# Binding the helix ends and tail of dual specificity protein phosphatase 23

Exposed hydrophobic side chains, scattered charges and backbone groups at the ends of helices each call for a different kind of partner. This site on dual specificity protein phosphatase 23 from Unionidae, possibly one domain of the full protein, presented all of them to a 64-residue, two-helix minibinder. All structures and binding outcomes here were computed, and none was measured.

Target sequence: MASSSSKMPKNFSWVIDERLCGMGFPGQCENIMYLLENNVKCLISLSPEREPPVQDFKDLDFIPVKVLDFTPPSQEQIDHCLEVISKANIEGKAVGVHCAHGQGRTGTVLACYLVKFLNYSAKDAIQKIRLLRPGSIETSEQEQAIRDFDKRIHSPTD

Starting binder: NKKSKKERRKIRKALNNLQAAALEAFFAARKLLKKSGASKKTIDKLVKAFVKLEKAIEELLKKQ

Folding the sequences together gives this model.
Amino acid sequence: MASSSSKMPKNFSWVIDERLCGMGFPGQCENIMYLLENNVKCLISLSPEREPPVQDFKDLDFIPVKVLDFTPPSQEQIDHCLEVISKANIEGKAVGVHCAHGQGRTGTVLACYLVKFLNYSAKDAIQKIRLLRPGSIETSEQEQAIRDFDKRIHSPTD
Amino acid sequence: NKKSKKERRKIRKALNNLQAAALEAFFAARKLLKKSGASKKTIDKLVKAFVKLEKAIEELLKKQ
């Protein structure tokens, strides 16, 4: 413990300072230490294939939302992720979102956050996330999921 | 339910705008209260009230 130091996960960056970040798979215990040191006390995991080493870190809320690689999260999964983010932020915790590389699936969720909570259009949210996190939102299906989300939340449910 | 689609769209837009603005105001206020030394109990009361507001907004959005 005293000789261990934290290590930033690959492709880590803040999208909203102190509240929301994205990253690739945080596969080392030192990555989890880094998250906790930066008040990232909630971690949304979008990759089904591996669980990060969260077992020994009781202060971290671990939220698996399993999305097949190169596919978008479903509209229900997007809603769930955004609810987790806002609830954790209201409780004073920053939230991290990861997948394998922190690009496609992660970028999709992050863009939808901008659409819902910062009044971005889908087009502007995609552009913003790609500017902040190069390589984000890897497929046309992921882009379409963000456009569908934007349309859905601004249209009546019927 | 009996409201027009156009009317429901207006209500959704207003609720989405309220939610976004309320969240930003809440985060700003909590940050300042913490810096000013407000007690955990005081901040927790604000958090509880805000959670109720957020739930109400989300429930109304589901109905539109």
């Amino acid at each position: 413990m005293a000789s261990s130091s934290s290590k930033m996960p690959k492709n880590f960056s803040w999208v909203i300072d102190e509240r929301l970040c994205g990253m690739g798979f945080p596969g080392q215990c030192e990555n989890i230490m880094y998250l906790l040191e930066n008040n990232v006390k909630c971690l949304i995991s979008l990759s089904p294939e591996r669980e990060p080493p969260v077992q020994d870190f009781k202060d971290l809320d671990f939220i698996p939302v399993k999305v097949l690689d190169f596919t978008p999260p479903s509209q229900e999964q997007i809603d769930h992720c955004l609810e987790v983010i806002s609830k954790a932020n209201i409780e004073g915790k920053a939230v991290g979102v990861h997948c394998a590389h922190g690009q496609g699936r992660t970028g999709t969720v992050l863009a939808c956050y901008l659409v819902k909570f910062l009044n971005y259009s889908a087009k502007d949210a995609i552009q913003k996330i790609r500017l902040l996190r190069p390589g984000s939102i890897e497929t046309s299906e992921q882009e379409q999921a963000i456009r569908d989300f934007d349309k859905r939340i601004h249209s009546p449910t019927d | 339910n009996k409201k027009s689609k156009k009317e429901r769209r207006k209500i959704r837009k207003a609720l989405n705008n309220l939610q976004a603005a309320a969240l930003e105001a809440f985060f700003a206020a909590r940050k300042l209260l913490k810096k000013s030394g407000a007690s955990k109990k005081t901040i927790d009361k604000l958090v509880k009230a805000f959670v109720k507001l957020e739930k109400a907004i989300e429930e109304l959005l589901k109905k539109q």

In the starting model, the binder's first helix ran from the target's C-terminal tail, past target F117, to target N89 and I90. Its second helix lay against target I90 and K116. Each round made one or more substitutions in the working design, the best sequence up to that point.

## The charged rim and the patch around target I90

Round 1 combined E24→K in the binder's first helix with E54→L and E58→V in its second. E24 and E58 had formed salt bridges with target R19 and K116 respectively, and E54 had rested against target I90. Put simply, the trio was predicted to make the binder stick far less tightly. No reliable bound structure emerged. Removing three acids and placing a lysine near a target arginine may have spoiled the charge match, although the effects could not be separated.

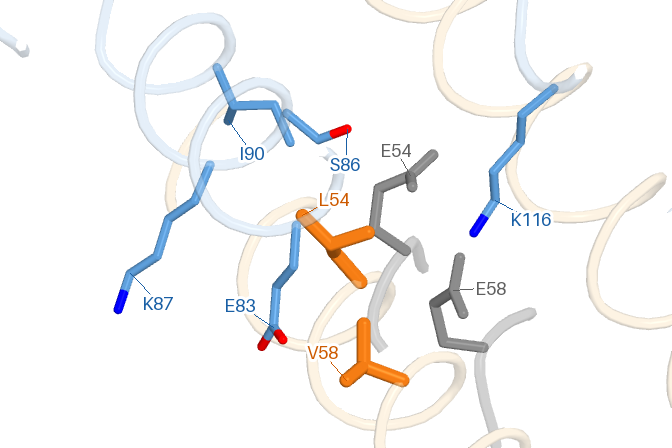
E54→L and E58→V near target E83, S86, K87, I90 and K116, with old side chains in gray, new ones in orange and target residues in blue. Only one of the repeated predictions is pictured each time, with dashes for its possible hydrogen bonds; the text goes by what most predictions agree on, which may be fewer bonds.

Round 2 made R9→K, E58→Q and K62→Q. Binder R9 had grazed target H154, S155 and P156, E58 had paired with target K116, and K62 had brushed target T157. This set was flagged as probably much looser than the working design, and its placement was uncertain. Neutralizing E58 was a plausible cause, since the other two residues had made so little contact.

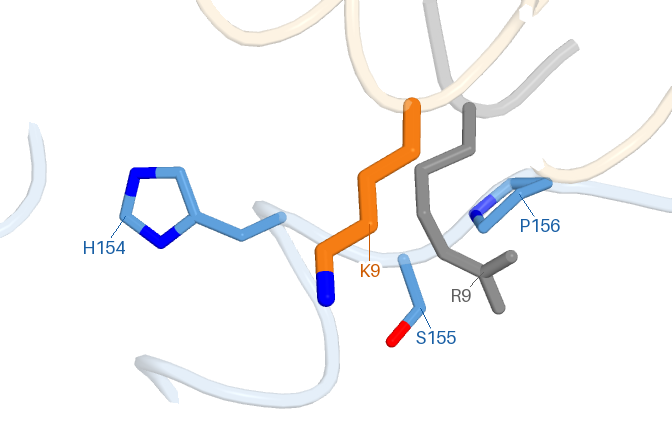
R9→K beside target H154, S155 and P156.

Round 3 introduced L23→F, V51→I and E58→M. Binder L23 had lain on target I90 and F117, V51 had just reached I90, and E58 had held its salt bridge. The binder with these changes was a weaker predicted hit. F23 added contact with target S86 and I51 settled against I90, but M58 found no lasting partner. Binder R8 also lost its packing on the target's tail, and R12 its backbone hydrogen bonds. The added nonpolar contact apparently did not cover these losses.

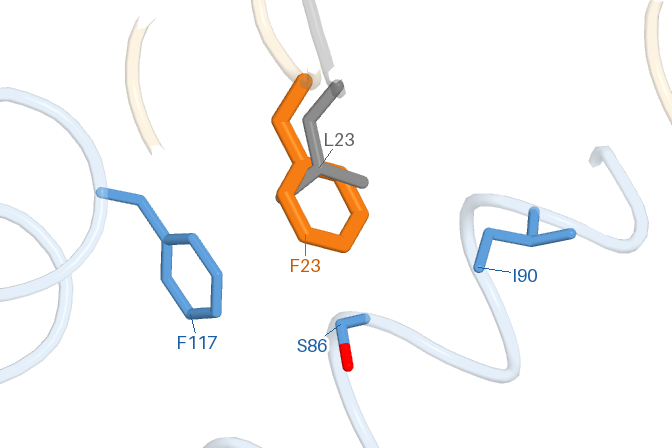
L23→F among target S86, I90 and F117.

Round 4 paired F26→V with R30→Y in the first helix. F26 had leaned on target I90, while R30 had hydrogen-bonded to the backbone of target N89 and I90. Carrying both, the binder was expected to attach far less firmly, and it could not be placed with confidence. A smaller hydrophobe and a rigid ring in place of a flexible donor could each have contributed.

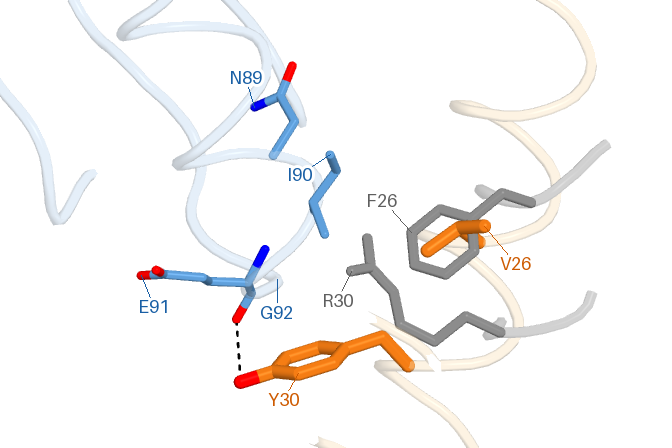
F26→V and R30→Y near target N89, I90, E91 and G92.

## The second helix

Round 5 tested E54→L alone, replacing a binder glutamate that had lain against target I90. In short, the substitution was predicted to make the binder stick less tightly. Leucine still touched I90, so the contacts did not explain the decline.

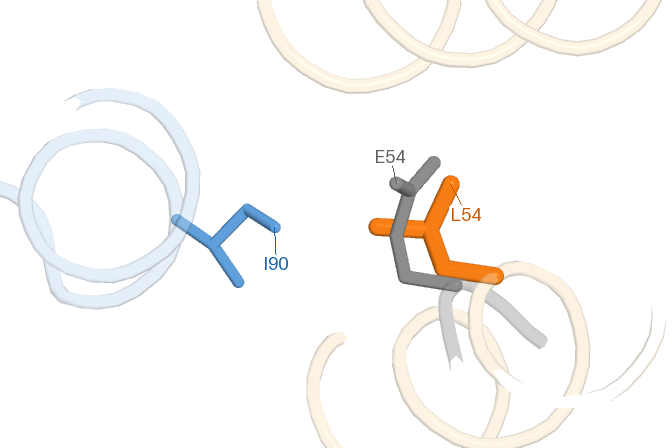
E54→L beside target I90.

Round 6 isolated E58→L, at the binder's salt bridge to target K116. It was flagged as probably far looser than the working design, with no dependable binding arrangement. Every variant lacking E58 had now fallen in the predictions, which suggested that its negative charge helped position the starting binder.

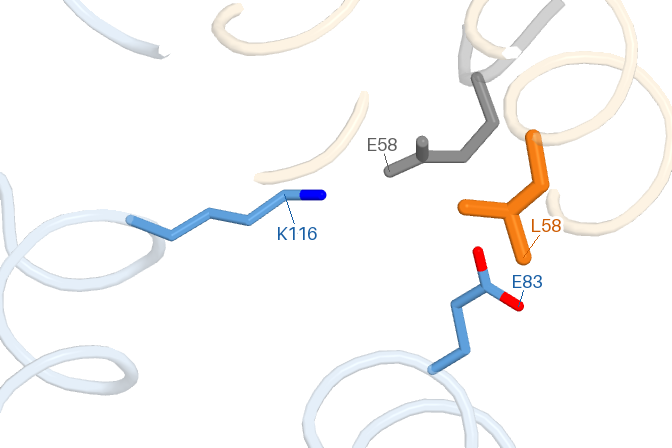
E58→L near target E83 and K116.

Round 7 made V47→E, where the binder's valine had only skimmed target I90. The binder with E47 was a comparable predicted hit, and the substitution was not kept. The longer side chain reached target I90 and E91, and binder V51 now also packed against I90. Any benefit may have been offset by bringing two glutamates together.

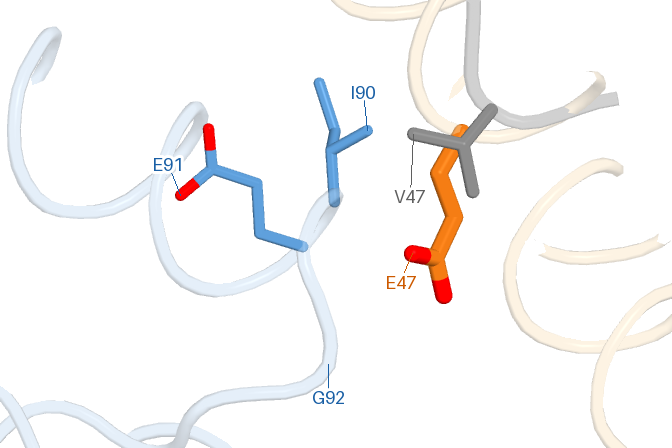
V47→E near target I90, E91 and G92.

Round 8 made V51→L, one helical turn along, at another valine on the fringe of target I90. Carrying L51, the binder was expected to attach more firmly, and this became the working design. Leucine packed against target K87 and I90. Its extra reach probably filled space that valine had left open, and leucine also suits a helix better.

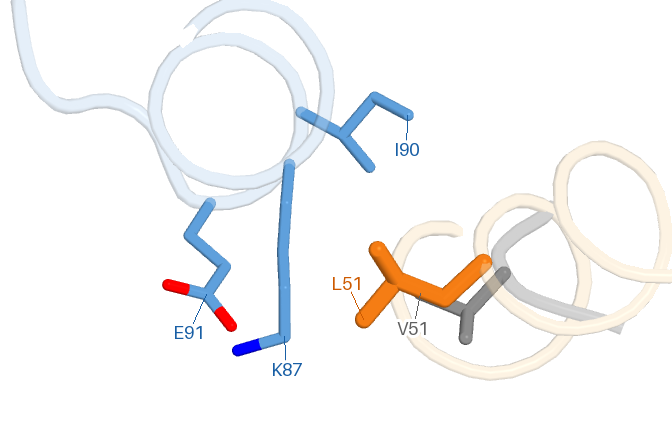
V51→L among target K87, I90 and E91.

## Contacts along the target's helix ends

Round 9 combined Q19→R and L23→Y in the first helix with V47→T in the second. Binder Q19 had touched target F117, L23 both I90 and F117, and V47 now lay against I90. Put simply, the three together were predicted to make the binder stick more tightly, and all were carried forward.

Binder R19 packed against target K116 and hydrogen-bonded to its backbone, despite their like charges. Y23 stayed on target F117, while T47 made only faint contact with I90. Binder R12 and N16 gained contact with target H154, and N17 a hydrogen bond to target N119. Meanwhile, binder L51 left target K87, E54 left I90, and E58 lost its salt bridge, which was evidently dispensable in this arrangement. The first helix seemed to have taken on more of the interface, though no one substitution could be credited.

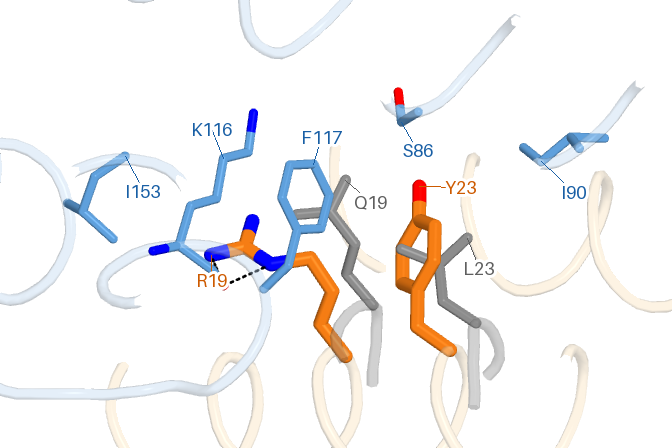
Q19→R and L23→Y near target S86, I90, K116, F117 and I153.

Round 10 made R12→S. The binder's arginine had hydrogen-bonded to the backbone of target I153 and S155 and packed against H154 and S155. The variant was flagged as probably indistinguishable from the working design and was set aside. Serine only brushed target H154 and P156, so the arginine's extensive contacts apparently contributed less than their appearance suggested.

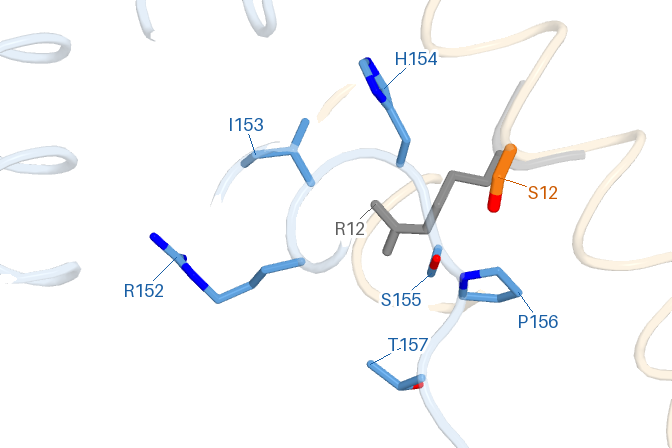
R12→S beside target R152 through T157.

Round 11 made R12→K, R30→Q and L51→V. The two binder arginines had bonded to the target's backbone, R12 at I153 and S155 and R30 at N89 and I90, while L51 had rested on I90. The binder with all three was a comparable predicted hit and was not adopted. K12 bonded to the backbone of target R152 and S155, and Q30 kept the bond to I90. V51 made little contact, but binder Y23 gained target S86. Alternative donors seemed adequate, and the earlier advantage of L51 was either smaller here or masked.

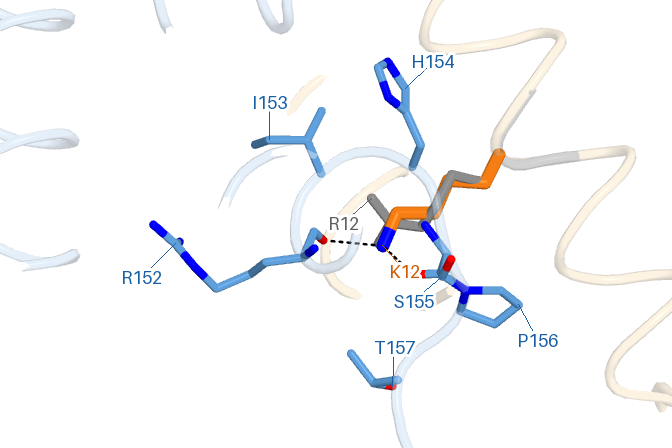
R12→K beside target R152 through T157.

Round 12 tested R30→L alone, at the binder's hydrogen bonds to target N89 and I90. Carrying L30, the binder was expected to attach less firmly. Leucine made no persistent contact, binder F26 came away from target I90, and R12 shifted from target H154 to P156. Backbone carbonyls near the end of a helix often lack partners. Arginine and glutamine can donate hydrogen bonds to them and leucine cannot, which probably explained the difference.

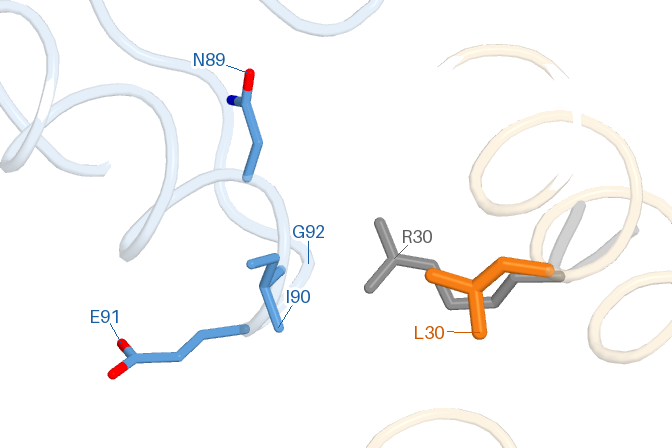
R30→L near target N89, I90, E91 and G92.

## The tail and the length of the first helix

Round 13 made R9→I, where the binder's arginine now lay against target P156. In short, the binder was predicted to stick just as before, and R9 stayed. Isoleucine kept the proline contact and binder R12 joined it, while R8 lost a hydrogen bond to target T157 and F26 left target I90. Packing on the proline evidently did not require a charge at position 9.

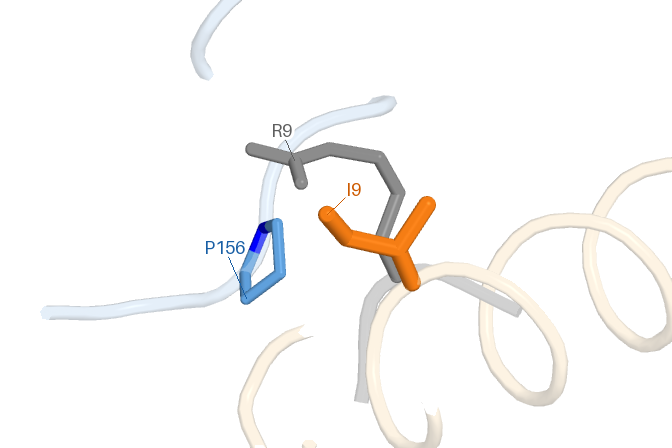
R9→I beside target P156.

Round 14 made R19→D in the binder, replacing the arginine that had packed against target K116 and bonded to its backbone. It was flagged as probably much looser than the working design. Aspartate held no stable contact, and binder R12 and F26 shifted as in round 12. An acid might seem the natural partner for a lysine, but aspartate is short and cannot donate to a carbonyl. Reach and hydrogen bonding appeared to matter more here than opposite charge.

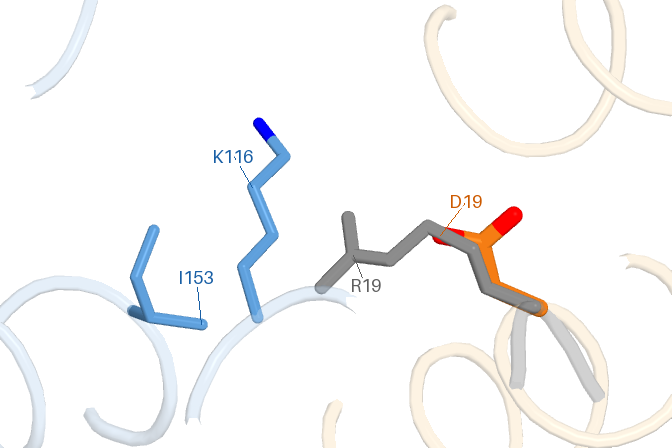
R19→D near target K116 and I153.

Round 15 paired R9→Y with N17→K. Binder R9 had rested on target P156, and N17 had hydrogen-bonded to target N119. The binder with this pair was a stronger predicted hit and became the working design. Y9 packed against target S155 and P156 and hydrogen-bonded to S155, whereas K17 only grazed N119. Binder R12 again moved from target H154 to P156, and F26 left I90. Aromatic rings pack well against proline, and the hydroxyl offered a bond that isoleucine could not. Tyrosine was thus the likelier source of the gain, although it was never tested alone.

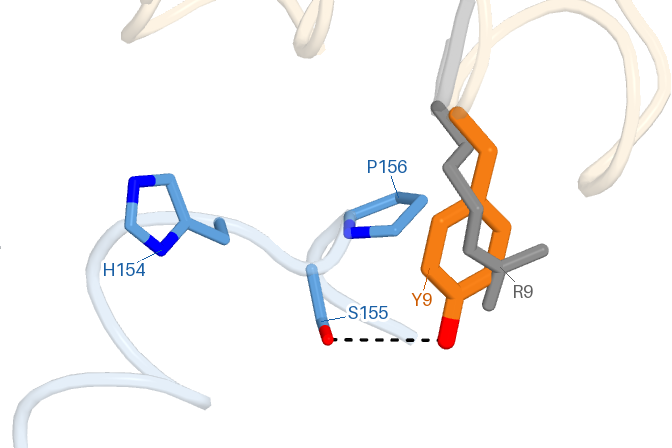
R9→Y beside target H154, S155 and P156.

Round 16 combined N16→E, F27→Y and F50→Y. Binder N16 had bonded to the backbone of target I153 and touched H154. F27 had covered target R19, N89 and I90, and F50 had also met I90. Carrying all three, the binder was expected to attach far less firmly. E16 kept H154 but lost the hydrogen bond, Y27 lost I90, and Y50 retained it. Binder Y23 gained a bond to target Y113, and both Y23 and E24 reached target L118, but R8 and Y9 lost contacts with the tail. Losing a donor and adding hydroxyls beside a nonpolar patch may together have shifted the binder.

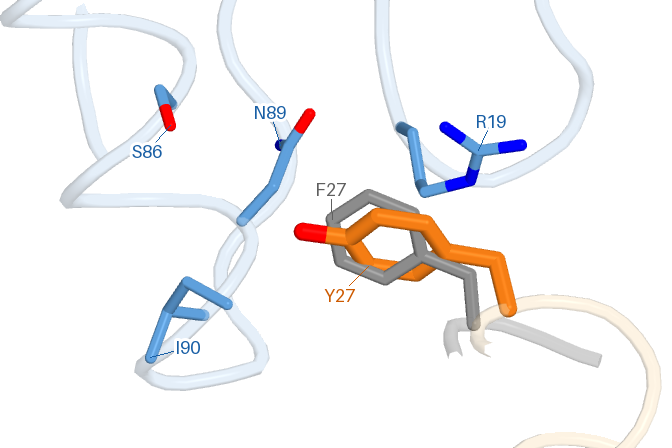
F27→Y near target R19, S86, N89 and I90.

Round 17 made R12→G, Y23→N and K34→D. Binder R12 had bonded to the backbone of target I153 and S155, Y23 had lain on target F117, and K34 had skimmed target G92. Put simply, the set was predicted to make the binder stick less tightly. G12 and D34 had no lasting contacts, and N23 scarcely reached F117, which binder R19 now touched. Since serine had been tolerated at position 12, the lost aromatic contact or glycine's tendency to destabilize helices seemed likelier causes than the loss of arginine itself.

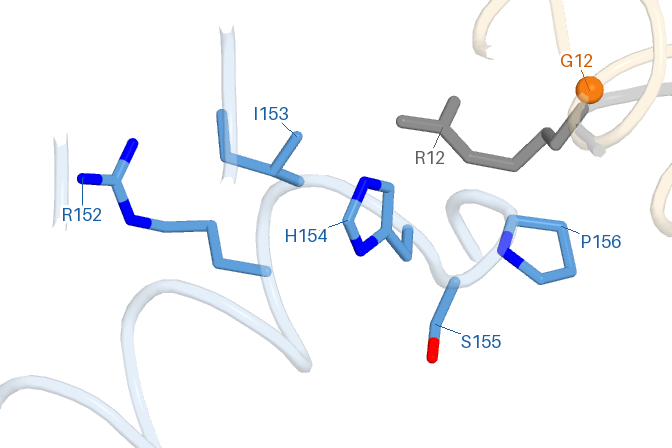
R12→G beside target R152 through P156.

## The assembled interface

The best design overall came from round 15 and carried R9→Y, N17→K, Q19→R, L23→Y, V47→T and V51→L. Its interface was modelled with confidence, and its predicted binding was far stronger than that of the starting binder.

Final binder: NKKSKKERYKIRKALNKLRAAAYEAFFAARKLLKKSGASKKTIDKLTKAFLKLEKAIEELLKKQ

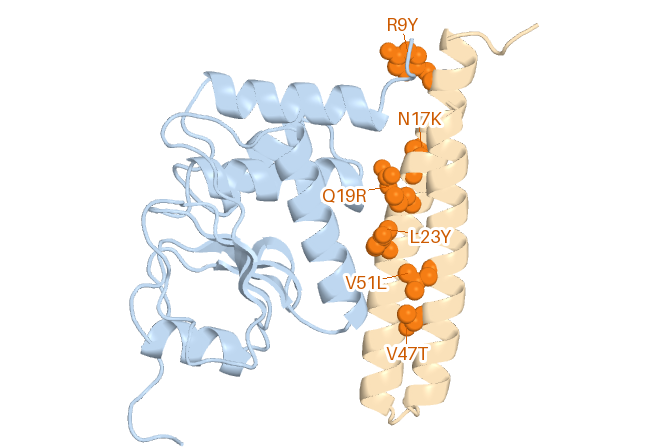
The whole final complex, with the target in pale blue, the binder in pale orange and side chains that differ from the start as orange spheres.

The predictions favored nonpolar cover for target I90, supplied by binder F27, F50 and L51, and a sizeable side chain such as Y23 over target F117. They also favored long hydrogen-bond donors facing the target's backbone: arginine at binder position 19 for target K116, and arginine or glutamine at position 30 for target I90. At the tail, the best design used Y9 against target S155 and P156 and N16 against I153, while position 12 accepted arginine, lysine or serine. Salt bridges from binder K5 to target D158 and from K31 to target E18 flanked the interface, though neither was tested.

The clearest things to avoid were aspartate at binder position 19 and leucine at position 30. In the starting binder, leucine in place of E54 or E58 was also disfavored. Hydroxyls on F27 and F50, an acid at position 16, glycine at 12 and smaller residues at 23 or 26 appeared only in disfavored combinations, so they called for caution without being individually ruled out.